The target was a BPSL0067 family protein from Polyangiaceae.

Target sequence: MAYIARTPEVHEGKWVGESKECVAFVKHAAHAPWTRAWKKGERVVGNLSIQAGTAIACGWDAHGNYPSNPTGNHAAIYIGQVGDQIEVWDQSRDMPVARRTKFHKEDRAYHVIE

Starting antibody Fv, with heavy (HC) and light (LC) chains each numbered sequentially: VH: QVQLVQSGAEVKKPGSSVKVSCKASGYTFSNFALSWVRQAPGQGLEWIGGIIPLYGLTNYNAKFQGRVTITVDKSTTTAYMELSSLRSEDTAVYFCARPTANPKVRGFDVWGQGTTVTVSS VL: DIQMTQSPSSLSASVGDRVTITCKASQSISSYLAWYQQKPGKAPKFLIYAASYRASGVPDRFSGSGSGTDFTLTISSLQPEDFATYFCQQGYGTSLTFGQGTKLEIK

Modelled complex:
Amino acid sequence: MAYIARTPEVHEGKWVGESKECVAFVKHAAHAPWTRAWKKGERVVGNLSIQAGTAIACGWDAHGNYPSNPTGNHAAIYIGQVGDQIEVWDQSRDMPVARRTKFHKEDRAYHVIE
Amino acid sequence: QVQLVQSGAEVKKPGSSVKVSCKASGYTFSNFALSWVRQAPGQGLEWIGGIIPLYGLTNYNAKFQGRVTITVDKSTTTAYMELSSLRSEDTAVYFCARPTANPKVRGFDVWGQGTTVTVSS
Amino acid sequence: DIQMTQSPSSLSASVGDRVTITCKASQSISSYLAWYQQKPGKAPKFLIYAASYRASGVPDRFSGSGSGTDFTLTISSLQPEDFATYFCQQGYGTSLTFGQGTKLEIK
Repeated sequence: MAYIARTPEVHEGKWVGESKECVAFVKHAAHAPWTRAWKKGERVVGNLSIQAGTAIACGWDAHGNYPSNPTGNHAAIYIGQVGDQIEVWDQSRDMPVARRTKFHKEDRAYHVIE
Repeated sequence: QVQLVQSGAEVKKPGSSVKVSCKASGYTFSNFALSWVRQAPGQGLEWIGGIIPLYGLTNYNAKFQGRVTITVDKSTTTAYMELSSLRSEDTAVYFCARPTANPKVRGFDVWGQGTTVTVSS
Repeated sequence: DIQMTQSPSSLSASVGDRVTITCKASQSISSYLAWYQQKPGKAPKFLIYAASYRASGVPDRFSGSGSGTDFTLTISSLQPEDFATYFCQQGYGTSLTFGQGTKLEIK
């Protein structure tokens, strides 16, 4: 079951959720559970059936679980895709919620959070 | 019921443009991609590009980049595909198609009836 | 772009025959392959997704298999309504591509 943020744009310019981290935004905006409960869903690139507002992440392990990696993890709210570029809403410690472009990389592919 | 209904056949001269419409009904138009696919006579299917209407975000096949513009009118739930600088090899049936609404079921499950565009001198 | 090559380009068969159509991708597409059926003058009809799963309402005589680069559509016992052109489509890459089609004709 995917997690959908209905109006992610209302958070633009703010940090939201329990912290400034990317996961906090996704949990807040899409009502996603804690990351230990996340399962790797469908690969994002090439998948035109993903609706805008869907929670997505990269950094999955080989078993489809979402580990606490020291680097390489990110979570965001999907907007769409153009070529190998994935448009999202996200936040990070340095950047409040805004639209951003993420580049698809096969060794760190985005998948739907389920 | 999800439906896609397209505008009628067009006959065009080389160098001109064509704009085909696709009226969508029966689903939340704003949030889901809508694609255009064409088929030349006796040939296979070719994906032209698509749009997610909410933000007007378009994704085009590089072959058509620069000649195609896909737009929407959200108030009428209608998508448009405009192809410019037409050549005889652009003669085809143009379909709008909706990807499924389920990310686990990748494919186009709803198609318009097709619009024949003939480019001849 | 990921090139999809179908074999054969056409074939003739009789009602009741078992038919196999293949599709080869120019690079691995995992299992992100769909199959469509198209009759003359009609839009394509969605048949198979994820290489092996039937779309809603598709009879069980249609089956798909494969992963990576090599994929197969099988019709176990042809019916009169199955004479059509069949296309594969990859959904792995950033630009969707279709095979050139396989025309299945009545013998």

All structures and binding outcomes described here were computed, not measured.

LC Y92K, in CDR-L3, left predicted binding about the same, and the parent sequence was kept. Lysine preserved the packing and backbone hydrogen bond with target R43 but lost tyrosine's hydrogen bond to target E106, suggesting that this bond mattered little.

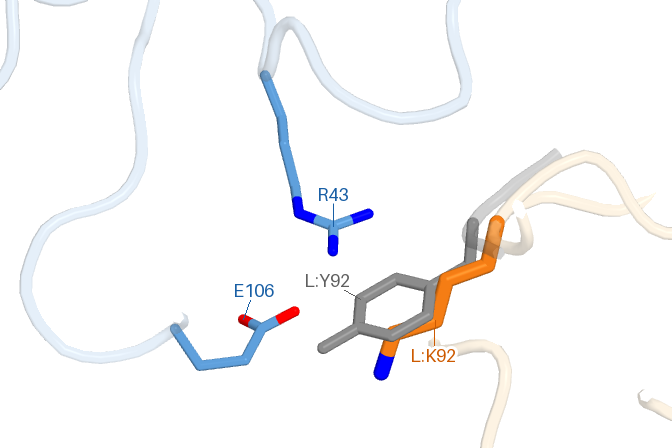
LC Y92K with target R43 and E106, showing the old side chain in gray, the new one in orange and target residues in blue. Here and below, any dashes link polar atoms that lie close in one sampled model; the discussion ignores those that don't recur across predictions.

HC A101S, in CDR-H3, made no appreciable difference to the score and was not adopted. Despite its added hydroxyl, serine only grazed target S49, as alanine had.

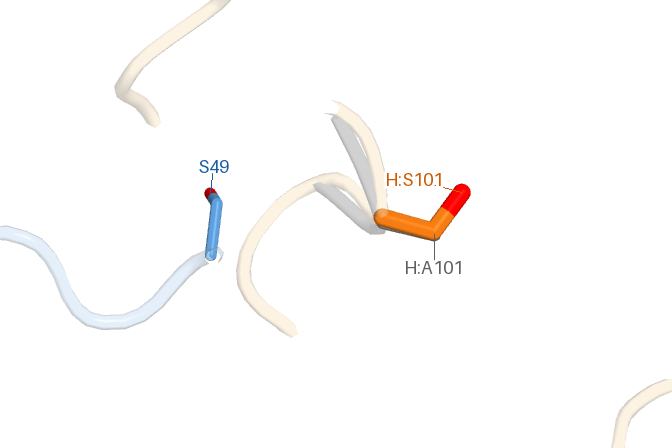
HC A101S with target S49.

The neighboring edit HC T100Q was predicted to impair binding. Threonine hydrogen-bonded to target S49 through both backbone and side chain, whereas glutamine kept only the backbone bond, probably because its polar group reached too far. New S49 contacts from HC P99 and V105 did not compensate.

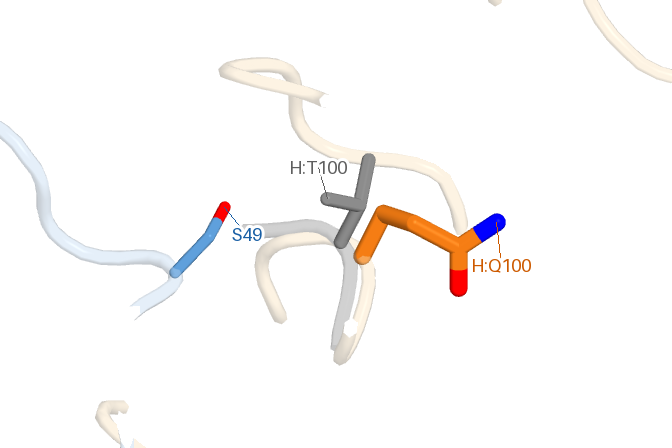
HC T100Q with target S49.

With LC G91T, in CDR-L3, the modelled interaction got stronger, and this variant became the parent sequence. Glycine had brushed target G46 and N47, and threonine brushed only G46. Elsewhere, HC R106 and LC T94 gained hydrogen bonds to the target backbone at V45 and G83, respectively, while losing a salt bridge to target E42 and contact with target D84. The benefit may therefore have come indirectly, through loop positioning.

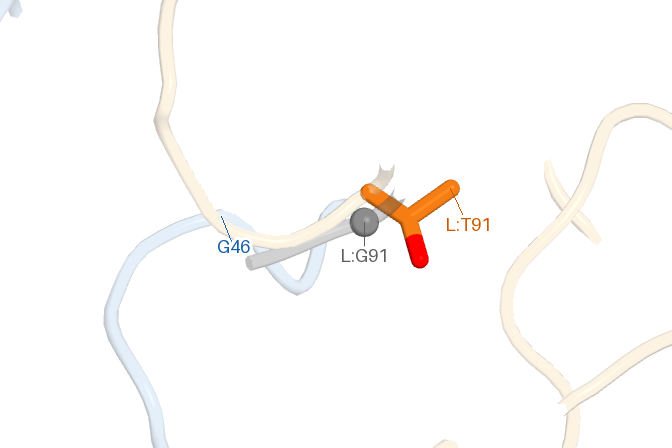
LC G91T with target G46.

HC T58F, in CDR-H2, was inferior by the score. Neither residue made more than marginal contact with target V82, but adjacent HC N59 lost its hydrogen bond to the target G83 backbone. The bulky ring may have disturbed its neighbor.

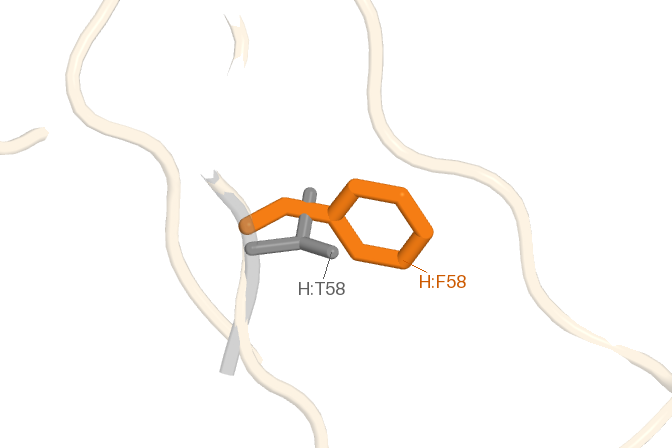
HC T58F, with no target residue near enough to be drawn.

LC T94P, in CDR-L3, scored about level with the parent sequence and was not retained. Proline still lay against target G83 but, lacking a hydroxyl, gave up the hydrogen bond to its backbone. Contact with target Q81 and several HC contacts also disappeared without evident cost.

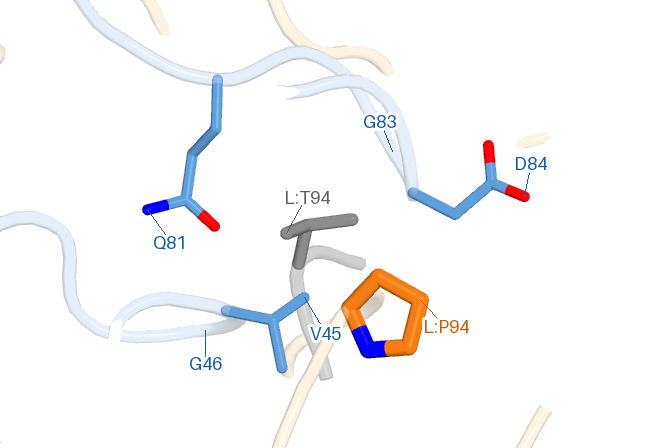
LC T94P with target V45, G46, Q81, G83 and D84.

The modelled interaction got weaker with HC L57F, in CDR-H2. Leucine rested against target I79, G80, V82 and E87, and phenylalanine traded I79 for Q81. The hydrogen bond from HC N59 to target G83 was among the losses elsewhere, suggesting that the larger ring fitted these strands less well.

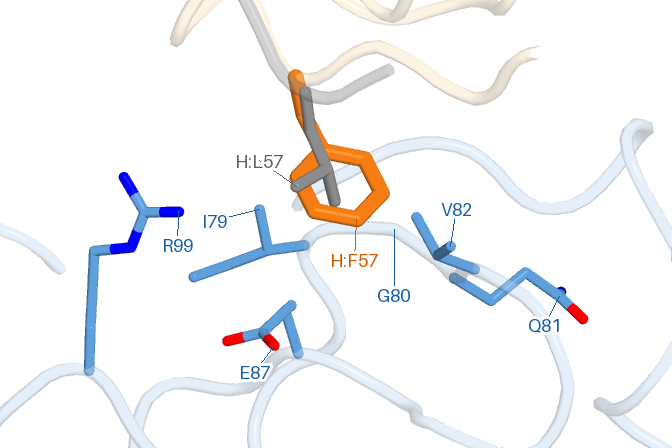
HC L57F with target I79, G80, Q81, V82 and E87.

HC A33M, in CDR-H1, had little effect on predicted binding and was set aside. Methionine packed against target L48, which alanine had scarcely reached, but HC F108 lost its own L48 contact and HC N59 its bond to target G83. Gains and losses apparently cancelled.

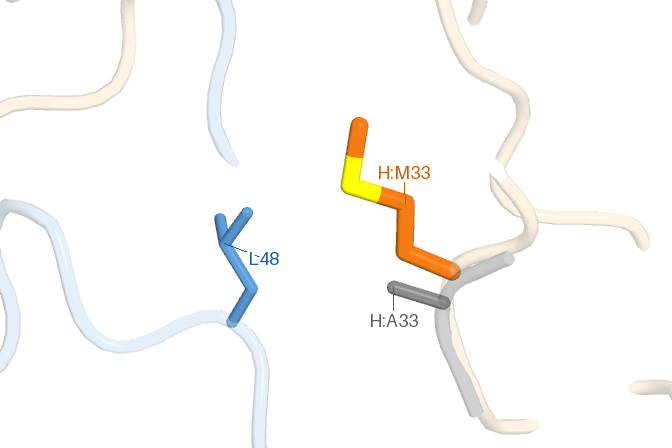
HC A33M with target L48.

HC Y55M, in CDR-H2, was neutral by the score, leaving the parent sequence unchanged. Tyrosine packed against target I79 and hydrogen-bonded to W89, while methionine lay against target I79, W89 and R99. Broader packing by the flexible side chain may have replaced the hydrogen bond.

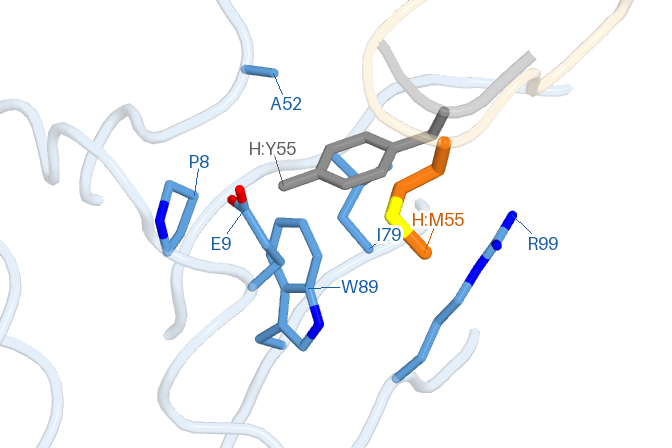
HC Y55M with target I79, W89, R99 and nearby residues.

HC A101N, in CDR-H3, was predicted to improve binding and joined LC G91T in the parent sequence. Asparagine only skimmed target S49 and Q51, much as alanine had skimmed S49. However, HC N102 gained a backbone-to-backbone hydrogen bond with S49, and HC W47 and Y55 gained packing on target L48 and A52, respectively. HC N31, F32 and L57 each gave up contact with a target residue. Asparagine may have favored a loop shape that seated the binder better overall.

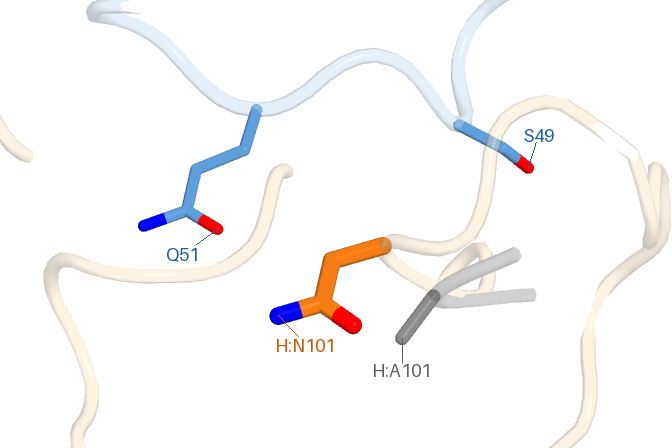
HC A101N with target S49 and Q51.

HC R106Y, in CDR-H3, was far inferior by the score. In the current parent sequence, arginine again formed a salt bridge with target E42 and lay against N47. Removing the positive charge was a plausible cause, but the variant's pose was too uncertain for its contacts to be interpreted.

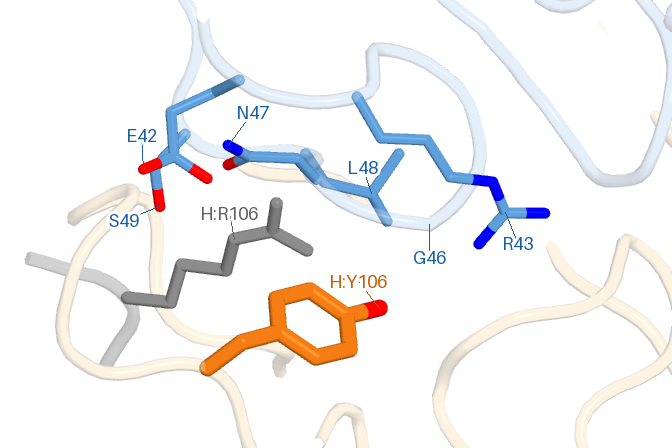
HC R106Y with target E42, R43, N47 and nearby residues.

HC Y55S, in CDR-H2, made the modelled interaction much weaker. Tyrosine now packed against target A52, I79 and W89 and hydrogen-bonded to W89, whereas serine offered only a hydrogen bond to target E87. It was probably too small to cover this hydrophobic patch.

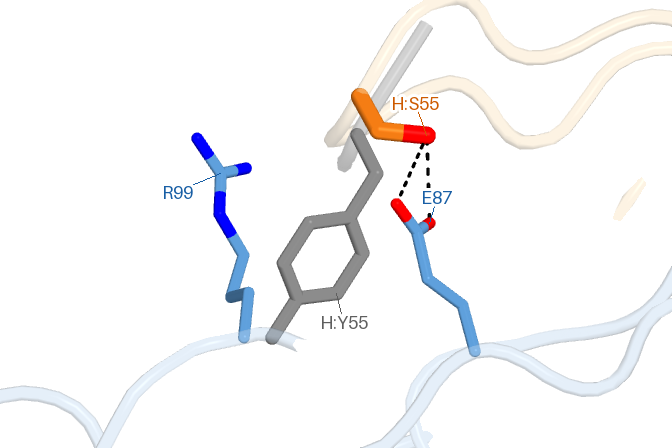
HC Y55S with target E87 and R99, the old binder being superimposed on the new pose.

At the same position, HC Y55F was predicted to impair binding. Phenylalanine kept target A52 and I79 and added P8, but lost both packing and hydrogen bonding with W89. Together with the methionine and serine variants, this suggested that reaching W89 mattered, even without a hydrogen bond.

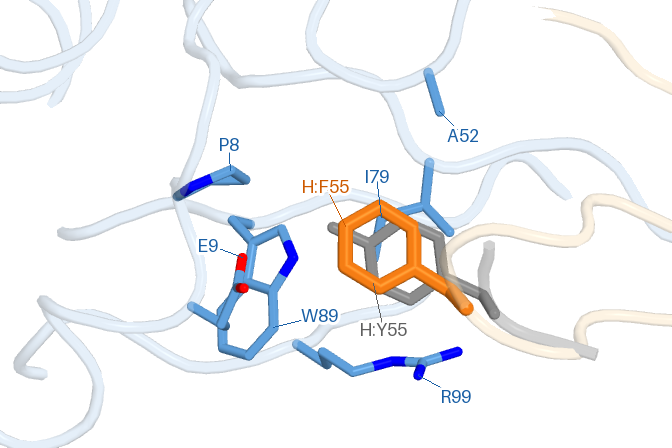
HC Y55F with target P8, A52, I79 and W89.

HC P103V, in CDR-H3, weakened the modelled interaction. Valine retained packing with target E42 and I50 and the backbone hydrogen bond to N47, but lost target V112. The backbone bond between HC N102 and target S49 also disappeared, so proline's rigid ring may have supported the loop.

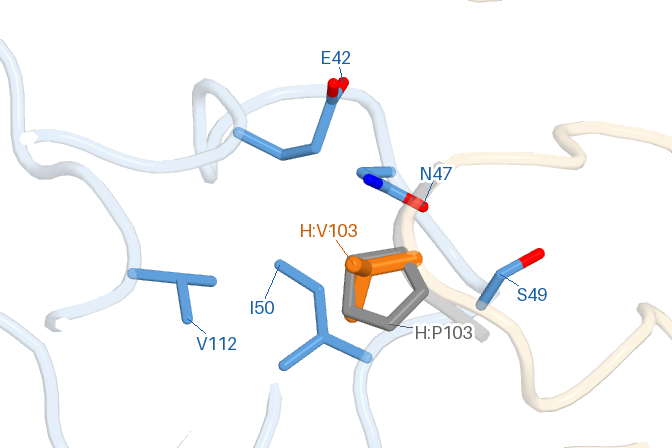
HC P103V with target E42, N47, S49, I50 and V112.

HC A33P, in CDR-H1, was predicted to impair binding severely. Like alanine, proline hardly touched target L48, but HC W47, Y55 and N59 lost contact with target L48, A52 and Q81, respectively. Because the larger methionine had been tolerated, backbone distortion seemed a likelier cause than size.

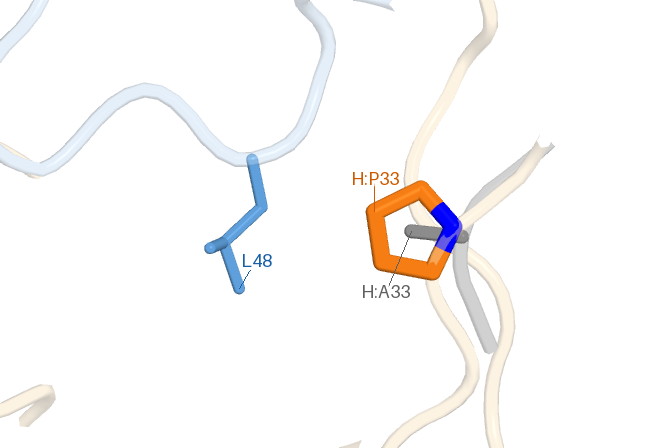
HC A33P with target L48.

LC T94P, repeated in the updated parent sequence, left the modelled interaction essentially unchanged and was not kept. Both residues lay against the target loop at G83 and D84, so the hydroxyl appeared dispensable.

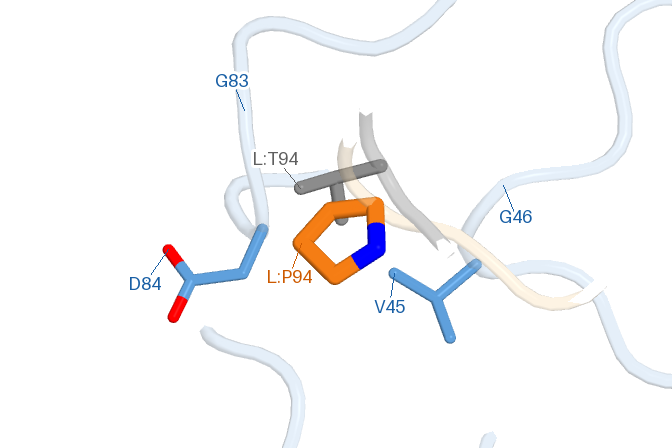
LC T94P with target V45, G46, G83 and D84.

With HC N101Y, in CDR-H3, the modelled interaction got much weaker. Tyrosine only grazed target S49, and the HC W47, Y55 and N102 contacts gained with asparagine vanished. HC R106 also came close to the like-charged target R43. Since the smaller alanine, serine and asparagine were all accommodated, the ring may have displaced the loop.

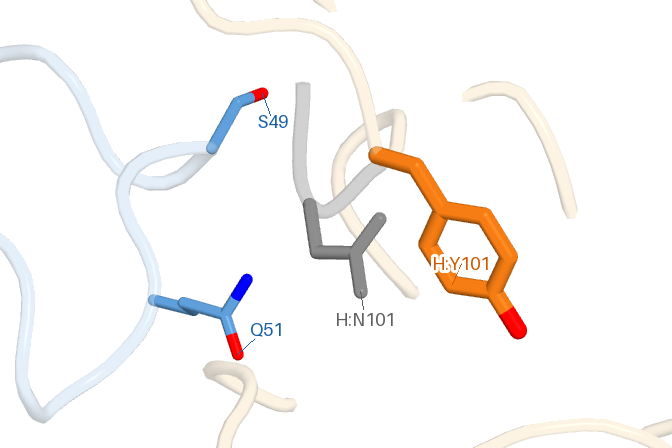
HC N101Y with target S49 and Q51.

The best design overall carried LC G91T and HC A101N. It was far superior to the start by the score, and its interface was predicted with confidence.

Final sequence: VH: QVQLVQSGAEVKKPGSSVKVSCKASGYTFSNFALSWVRQAPGQGLEWIGGIIPLYGLTNYNAKFQGRVTITVDKSTTTAYMELSSLRSEDTAVYFCARPTNNPKVRGFDVWGQGTTVTVSS VL: DIQMTQSPSSLSASVGDRVTITCKASQSISSYLAWYQQKPGKAPKFLIYAASYRASGVPDRFSGSGSGTDFTLTISSLQPEDFATYFCQQTYGTSLTFGQGTKLEIK

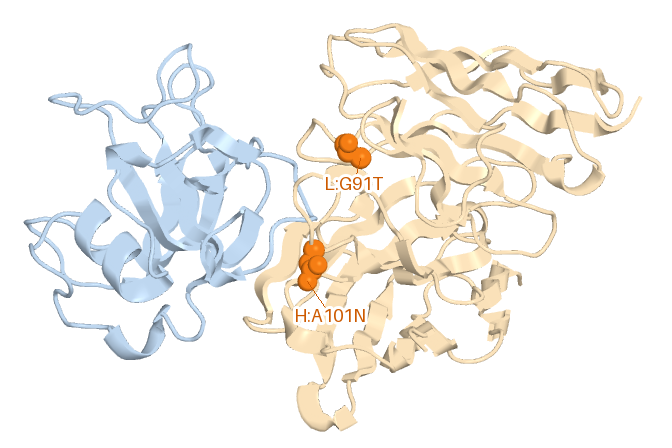
The final complex, with the target in pale blue, the binder in pale orange and the side chains from LC G91T and HC A101N as orange spheres.

The predictions favored a binder whose CDR-H3 followed the target loop from N47 to I50, with a short hydroxyl side chain at HC 100, asparagine at HC 101 and proline at HC 103. Positive charges at HC R106 and K104 paired with target E42 and E114, although K104 was never varied. Hydrophobic HC W47, P99 and F108 and LC L96 surrounded target L48.

Against the target's strands, the models preferred tyrosine at HC 55 to reach I79 and W89, with methionine comparable in an earlier parent sequence. They also favored leucine at HC 57, near the hydrogen bond from HC N59 to target G83. Threonine was preferred to glycine at LC 91, while LC 92 tolerated lysine and LC 94 proline. The predictions argued against aromatic rings at HC 57, 58, 101 and 106, serine or phenylalanine at HC 55, glutamine at HC 100, valine at HC 103 and proline at HC 33.